Side-chain swaps in a minibinder against a Micromonosporaceae Ig-like domain-containing protein

A tryptophan, one residue from the end of the target chain, was the most distinctive feature of the site examined here. The target was an Ig-like domain-containing protein from Micromonosporaceae, possibly represented by a single domain, and the binder was an 87-residue minibinder.

Target sequence: MRTTVKVLAASALATLGLAAAVGTPALASAPAPFCESGASQFYCDASSTGTTTWSITWYSGSVGTFTTAGSTLFAACPASNIGRPVRASYSYFDGSVTQYSGTTQFICRSGPWL

Starting binder sequence: DEILAYQLTAKADDIDKIVDILRELEDEIQVDVDLIKEILEDVVENYKNSGPQLFETKTKDGRNLKIIVIIWSDDGKSYIKLRLKIQ

Modelled complex:
Amino acid sequence: MRTTVKVLAASALATLGLAAAVGTPALASAPAPFCESGASQFYCDASSTGTTTWSITWYSGSVGTFTTAGSTLFAACPASNIGRPVRASYSYFDGSVTQYSGTTQFICRSGPWL
Amino acid sequence: DEILAYQLTAKADDIDKIVDILRELEDEIQVDVDLIKEILEDVVENYKNSGPQLFETKTKDGRNLKIIVIIWSDDGKSYIKLRLKIQ
């Protein structure tokens, strides 16, 4: 099986190695989401089908849980998280089992989308 | 499995730069560039400062296509970003 990912511009995971060591599920069964931020908001893009459950870990350590009908989450960054890391993962039922993604980390940004 | 993701940014009054790049890629990635142009025009006209806009459809060869469009202002100028995810 061959997997090739091309991204013309993407958010870098500044603390990917540390994030993978902290709070990451033992086994991820789905790809980590793609997330980016601007205007004090963020969106995340899952490789899921149907209803998707999101775990958003804020810089404070608190966790927000969101449910979306599809594979995309749009949400606001709390003011206390602007300029600071936030981590995202998702899960979804694929018709047989619940799949759990790896985790991505990005910075909540108040400035322009990049 | 092959996952392709493309991001293109331009000034909101110059979406033709994005469209021109997509036309050069159209056969490789099998997207409907005329549809994408219509989406970009709609966002510029109707969705300024509304946050990201999501459109889901298929490529010409039947793969799932997720289209995300973001329009924003910075220093008095408007910009638009297009993200295509194909899987």

All structures and all effects on binding were computed, and none was checked by experiment. Each candidate was made from, and compared with, the best design up to that point, called the parent. Target residues are labelled as such; all others belong to the binder.

(1) K66I and R83A replaced two long, positively charged side chains, on strands 3 and 4, with nonpolar ones. The starting design had no reliable placement on the target, so their contacts were unknown. The candidate ranked lower and was dropped. It could not be placed reliably either, and the loss could not be assigned to either swap.

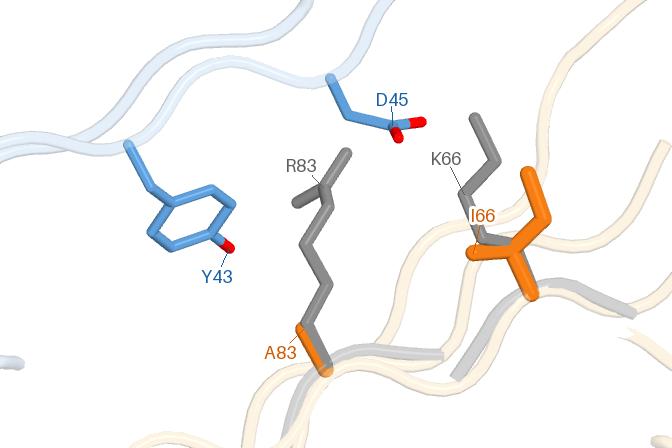
K66I and R83A near target Y43 and D45, with the parent overlaid on the new pose; old side chains are gray, new ones orange and target residues blue. The close-ups each come from a single predicted structure, whose polar contacts are dashed; the text follows the consensus of the predictions, so the two can differ.

(2) K66N exchanged the strand 3 lysine, its contacts still undefined, for a shorter, uncharged amide. The swap was predicted to be neutral, and the starting design remained the parent. The binding geometry stayed uncertain, which precluded a structural reading.

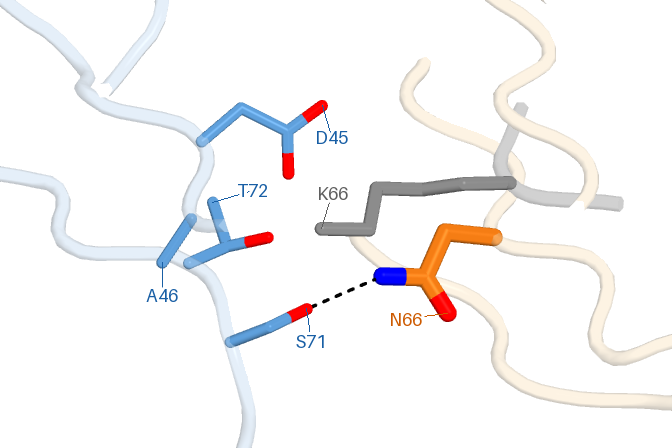
K66N with target D45, A46, S71 and T72.

(3) T9K put lysine on strand 1 in place of a threonine with no assignable contacts. Predicted affinity was far higher, and the candidate became the parent. The binder now adopted a well-defined pose, with K9 resting against target L114, the terminal residue. Lysine's long hydrocarbon stem probably reached a leucine that threonine could not, which may have helped to settle the whole interface.

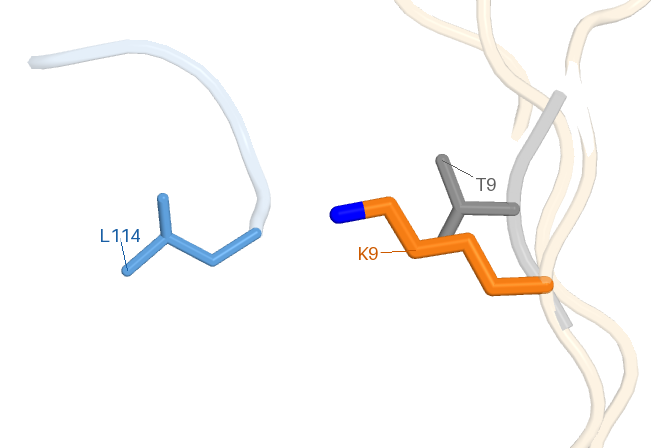
T9K with target L114.

(4) D61N removed the negative charge from a loop residue that made no consistent contact with the target. The candidate scored above the parent and replaced it. N61 was equally uninvolved in the interface, so direct contacts did not explain the gain.

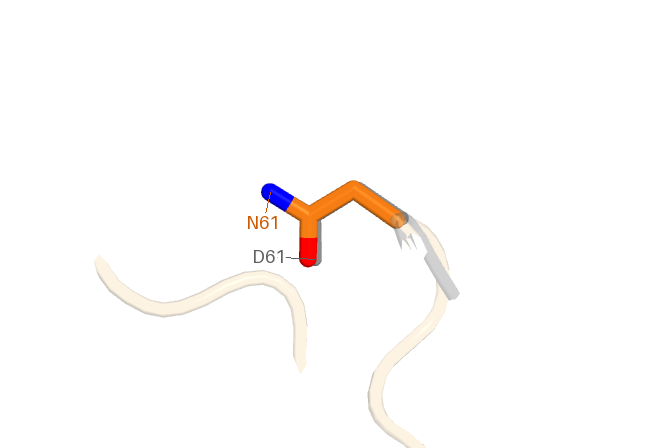
D61N, with no target residue near enough to be drawn.

(5) S78E introduced a longer, acidic side chain on strand 4, where the serine had no lasting partner on the target. The modelled interaction got weaker, and serine was kept. E78 found no partner either. The binder shifted on the target, but no particular contact accounted for the decline.

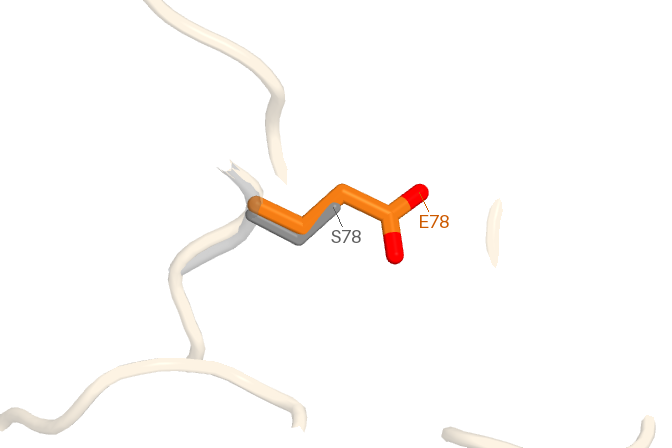
S78E, with no target residue within drawing range.

(6) G51S and K81R were made together. Loop residue G51 had grazed target Q41, while K81, on strand 4, had formed a salt bridge with target E36 and a hydrogen bond to the backbone of target L114. The pair was predicted to be strongly deleterious and was discarded. S51 still grazed the same glutamine, and R81 kept both polar links while also pressing against target L114. L54 gained a contact with target T72, but Q7, K9 and K85 no longer lay against target F34, L114 and S47, respectively. The bulkier arginine may have crowded K9 away from the leucine, although an effect of losing the flexible glycine could not be excluded.

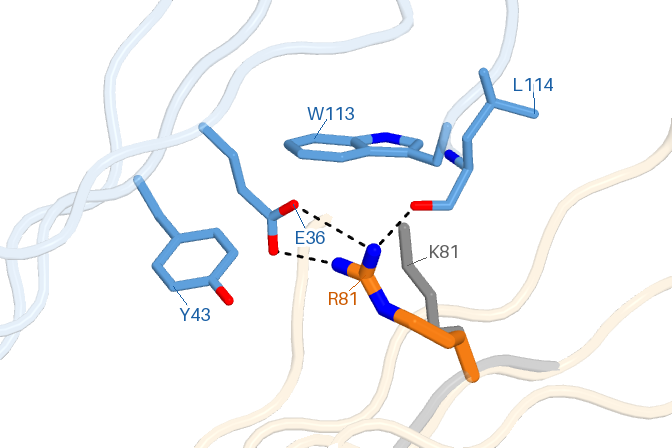
K81R with target E36, Y43, W113 and L114, the parent overlaid on the new pose.

(7) Q7N shortened by one methylene a strand 1 side chain that had lain against target F34. The candidate ranked about level with the parent and was not adopted. N7 only brushed the ring, while I68 gained a contact with target D45. Close packing at position 7 appeared either dispensable or easily compensated.

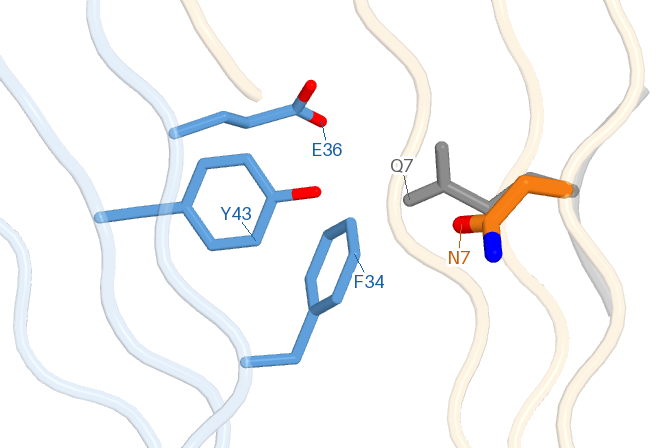
Q7N with target F34, E36 and Y43.

(8) K66A cut the strand 3 lysine back to a methyl group. In the parent, K66 had lain along target D45, formed a salt bridge with it, and hydrogen-bonded to target T72 and to both the backbone and side chain of target S71. The candidate scored far below the parent, which was retained. A66 made no steady contact, and the binder shifted: K85 and Q87 lost their hold on target S47, while I3, L54 and K85 picked up target S47, T72 and S71, respectively. Removing a side chain that joined several polar groups probably loosened this whole side of the interface.

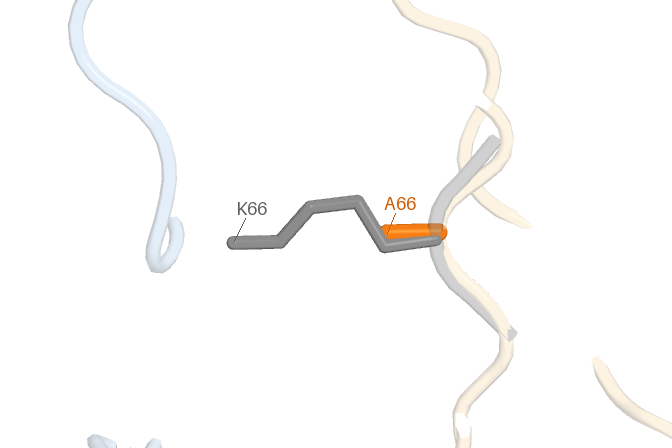
K66A, with the parent overlaid on the new pose and no target residue near enough to be drawn.

(9) I70L and S73T were two conservative swaps on strand 3. I70 had sat against target Y43 and W113, and S73 had lightly touched target P112. Predicted affinity was much lower, and neither swap was kept. L70 retained only the tryptophan, while T73 remained marginal. In the shifted pose, I68 met target D45, but P52 lost target W113, L54 lost target F74, and Q87 lost its bond to the backbone of target S47. Leucine's different branching may have fitted the aromatic surface poorly, although the two swaps were not separated.

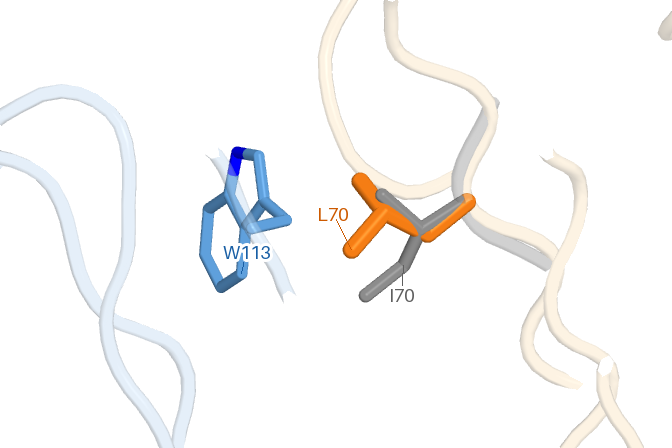
I70L with target W113, the parent overlaid on the new pose.

(10) I71H and S73E made strand 3 more polar. I71 had no regular contact with the target, and S73 had only skimmed target P112. The candidate ranked higher, and both swaps were carried forward. H71 made no steady contact, and E73 skimmed the same proline. The pose shifted, taking I70 off target Y43 and W72 off target P112. These contacts did not explain the gain, and neither swap could be credited alone. The result did suggest that I70 had no strict need to touch the tyrosine.

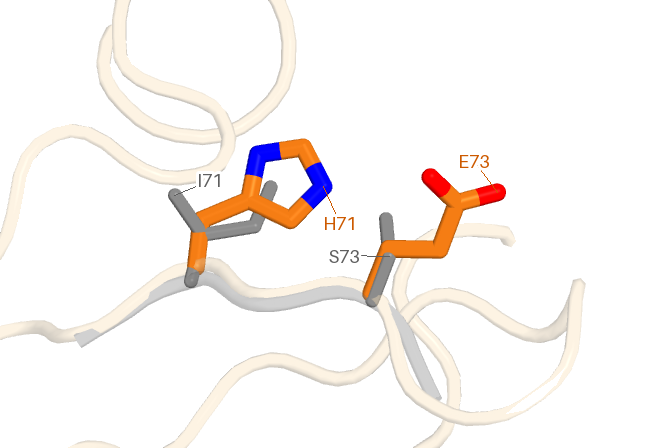
I71H and S73E, with the parent overlaid on the new pose and no target residue within drawing range.

(11) R83Q placed a neutral amide on strand 4, where arginine had lain across target F34 and Y43 and formed a salt bridge with target D45. The modelled interaction got much weaker, so arginine stayed. Q83 still touched target F34 and hydrogen-bonded to target Y43, but the salt bridge was gone. As the binder shifted, Q7 traded target F34 for a hydrogen bond to target E36, L54 left target F74, and Q87 released the backbone of target S47. Arginine probably suited this spot because its flat, charged end could cover aromatic rings and pair with an acid at once.

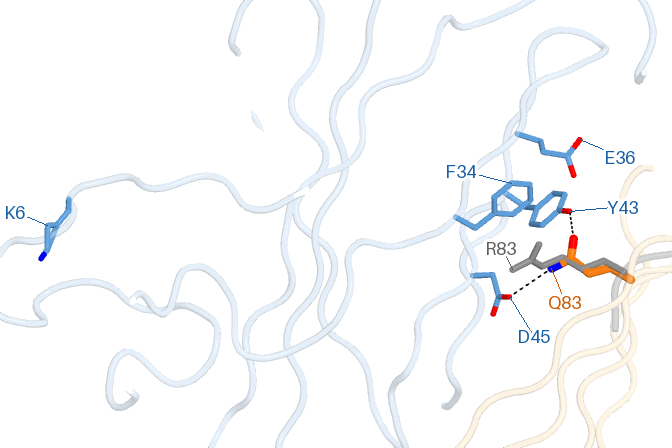
R83Q with target K6, F34, E36, Y43 and D45.

(12) K66L substituted a branched hydrocarbon for the lysine that had made polar links to target D45, S71 and T72. The candidate ranked far lower and was set aside. L66 touched target D45 and T72 without any salt bridge or hydrogen bond, and the binder took a different pose. Filling the space was apparently insufficient, probably because leucine covered polar groups without offering them partners.

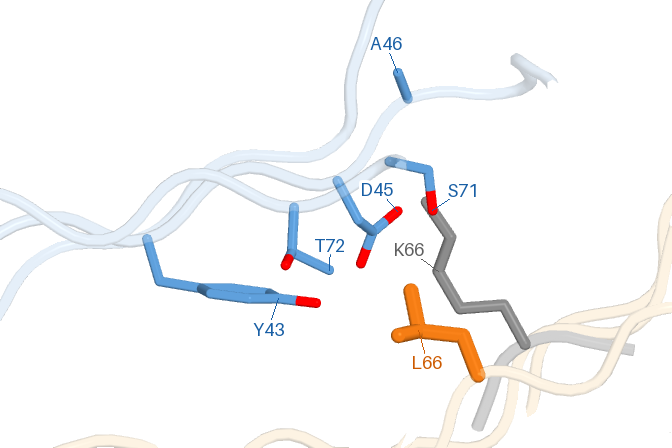
K66L with target Y43, D45, A46, S71 and T72.

(13) K9W brought a large aromatic ring to the position where lysine had rested on target L114. The swap was predicted to be strongly deleterious, and lysine was retained. W9 still contacted the leucine, but the pose shifted. W72 lost its hydrogen bond to the backbone of target W113 and met target P112, K81 moved its backbone bond from target L114 to target W113, and L54 left target F74. The rigid indole probably disturbed the fit around the target's terminus, where a slender, flexible lysine had been accommodated.

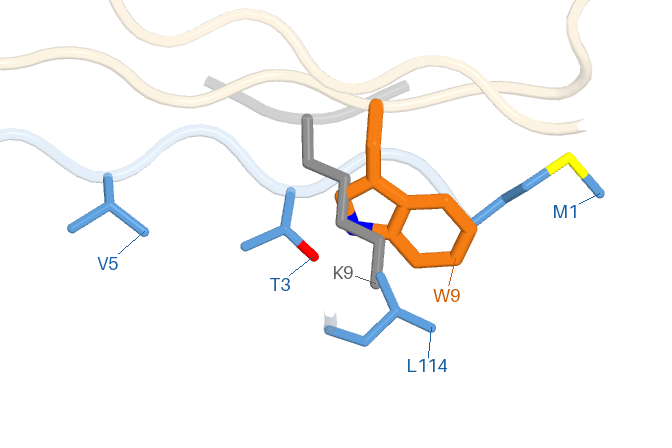
K9W with target M1, T3, V5 and L114.

(14) Q7M and W72Y altered strands 1 and 3. Q7 had contacted target F34, while W72 had nestled against target W113 and L114 and hydrogen-bonded to the backbone of the former. The candidate scored far below the parent and was not kept. M7 preserved the phenylalanine contact. Y72 kept both interactions with target W113 but touched target P112 instead of target L114. In the shifted pose, K81 replaced K9 against that leucine, and R83 lay against target D45 rather than target Y43. The smaller ring may have covered the terminus less well, although methionine could also have contributed.

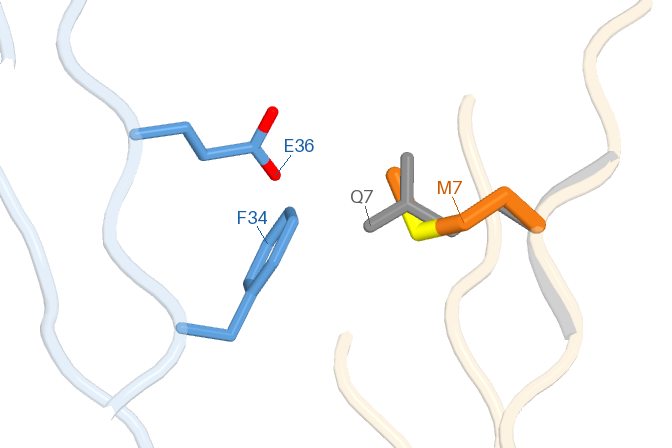
Q7M with target F34 and E36, the parent overlaid on the new pose.

(15) Y6F and K66N were combined. Y6, on strand 1, had no steady target contact, whereas K66 had tied together target D45, S71 and T72. Predicted affinity was essentially unchanged, and the parent stood. F6 stayed out of the interface, while N66 hydrogen-bonded to target D45 and S71 and touched target T72. With a shift in pose, E56 reached target G70 and the backbone of target S71, and Q7 bonded to target E36; L54 lost target F74, and K85 lost its bond to target S47. Set beside alanine and leucine, asparagine suggested that hydrogen bonding mattered more than charge at position 66, though Y6F or the new contacts may have compensated.

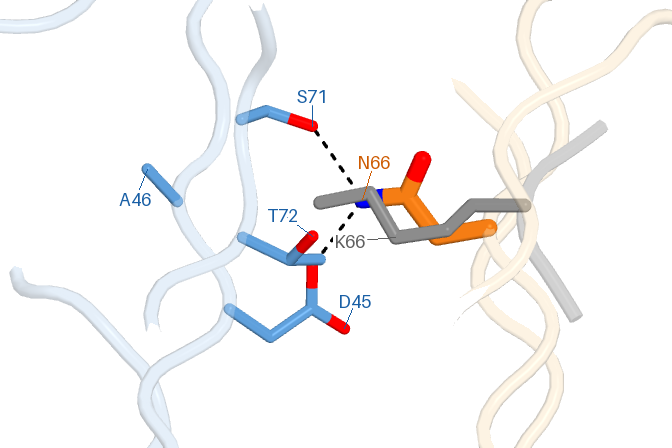
K66N with target D45, A46, S71 and T72.

(16) D14K reversed the charge of a loop residue that had no persistent contact with the target. The candidate scored on a par with the parent and was not carried forward. The pose shifted, but K14 gained no steady partner, consistent with a tolerant position outside the interface.

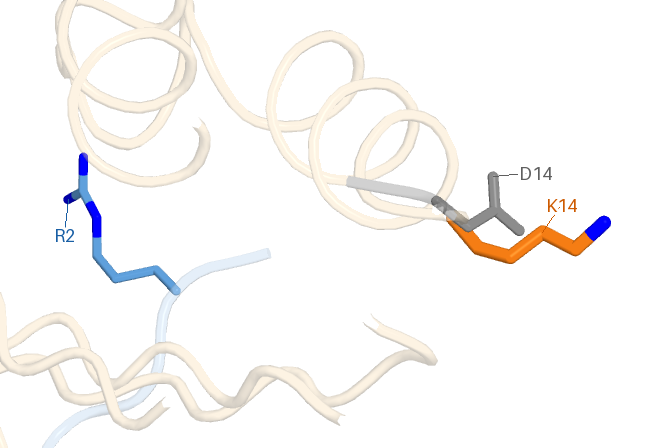
D14K with target R2.

(17) K17Y put an aromatic ring on helix 1 in place of a lysine that had not steadily engaged the target. The swap was predicted to be neutral, leaving the parent in place. Y17 formed no lasting contact either, which probably explained the lack of effect.

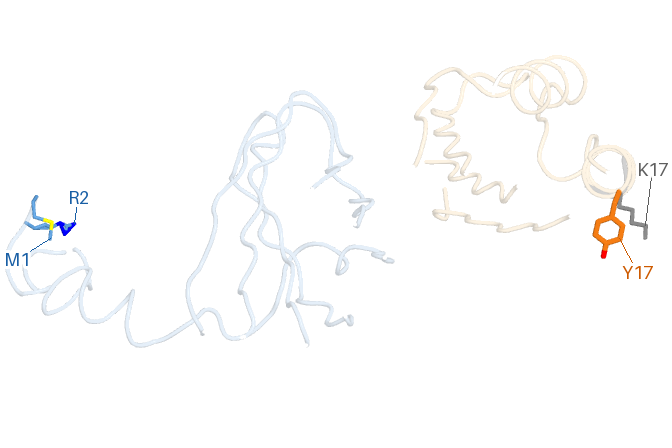
K17Y with target M1 and R2.

The best design overall was candidate 10, which carried T9K, D61N, I71H and S73E. It ranked far higher than the starting design, and its interface was predicted with confidence.

Final binder sequence: DEILAYQLKAKADDIDKIVDILRELEDEIQVDVDLIKEILEDVVENYKNSGPQLFETKTKNGRNLKIIVIHWEDDGKSYIKLRLKIQ

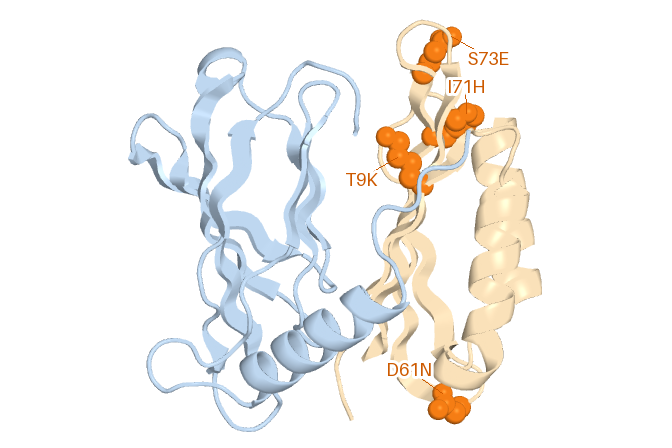
The final complex, with the target pale blue, the binder pale orange and side chains that differ from the start shown as orange spheres.

The predictions favored a binder whose sheet addressed three neighboring patches. At the target's terminus, they favored a long, flexible lysine at position 9 against target L114, isoleucine at 70 against target W113, and tryptophan at 72 touching both, with K81 linking the terminal backbone to target E36. In the aromatic middle, they favored arginine at 83, spanning target F34, Y43 and D45. P52, L54 and I68 added nonpolar contacts around target Y43 and F74 but were never varied, and position 7 accepted either amide. At the polar patch of target D45, S71 and T72, position 66 called for a hydrogen-bonding side chain, lysine or apparently asparagine, while the unvaried K85 and Q87 held the stretch from target D45 to S47.

The predictions disfavored nonpolar residues at 66, glutamine at 83, threonine or tryptophan at 9 and, for unclear reasons, glutamate at 78. Even the conservative I70L, W72Y and K81R warranted caution, since each belonged to a pair of swaps with much lower predicted affinity.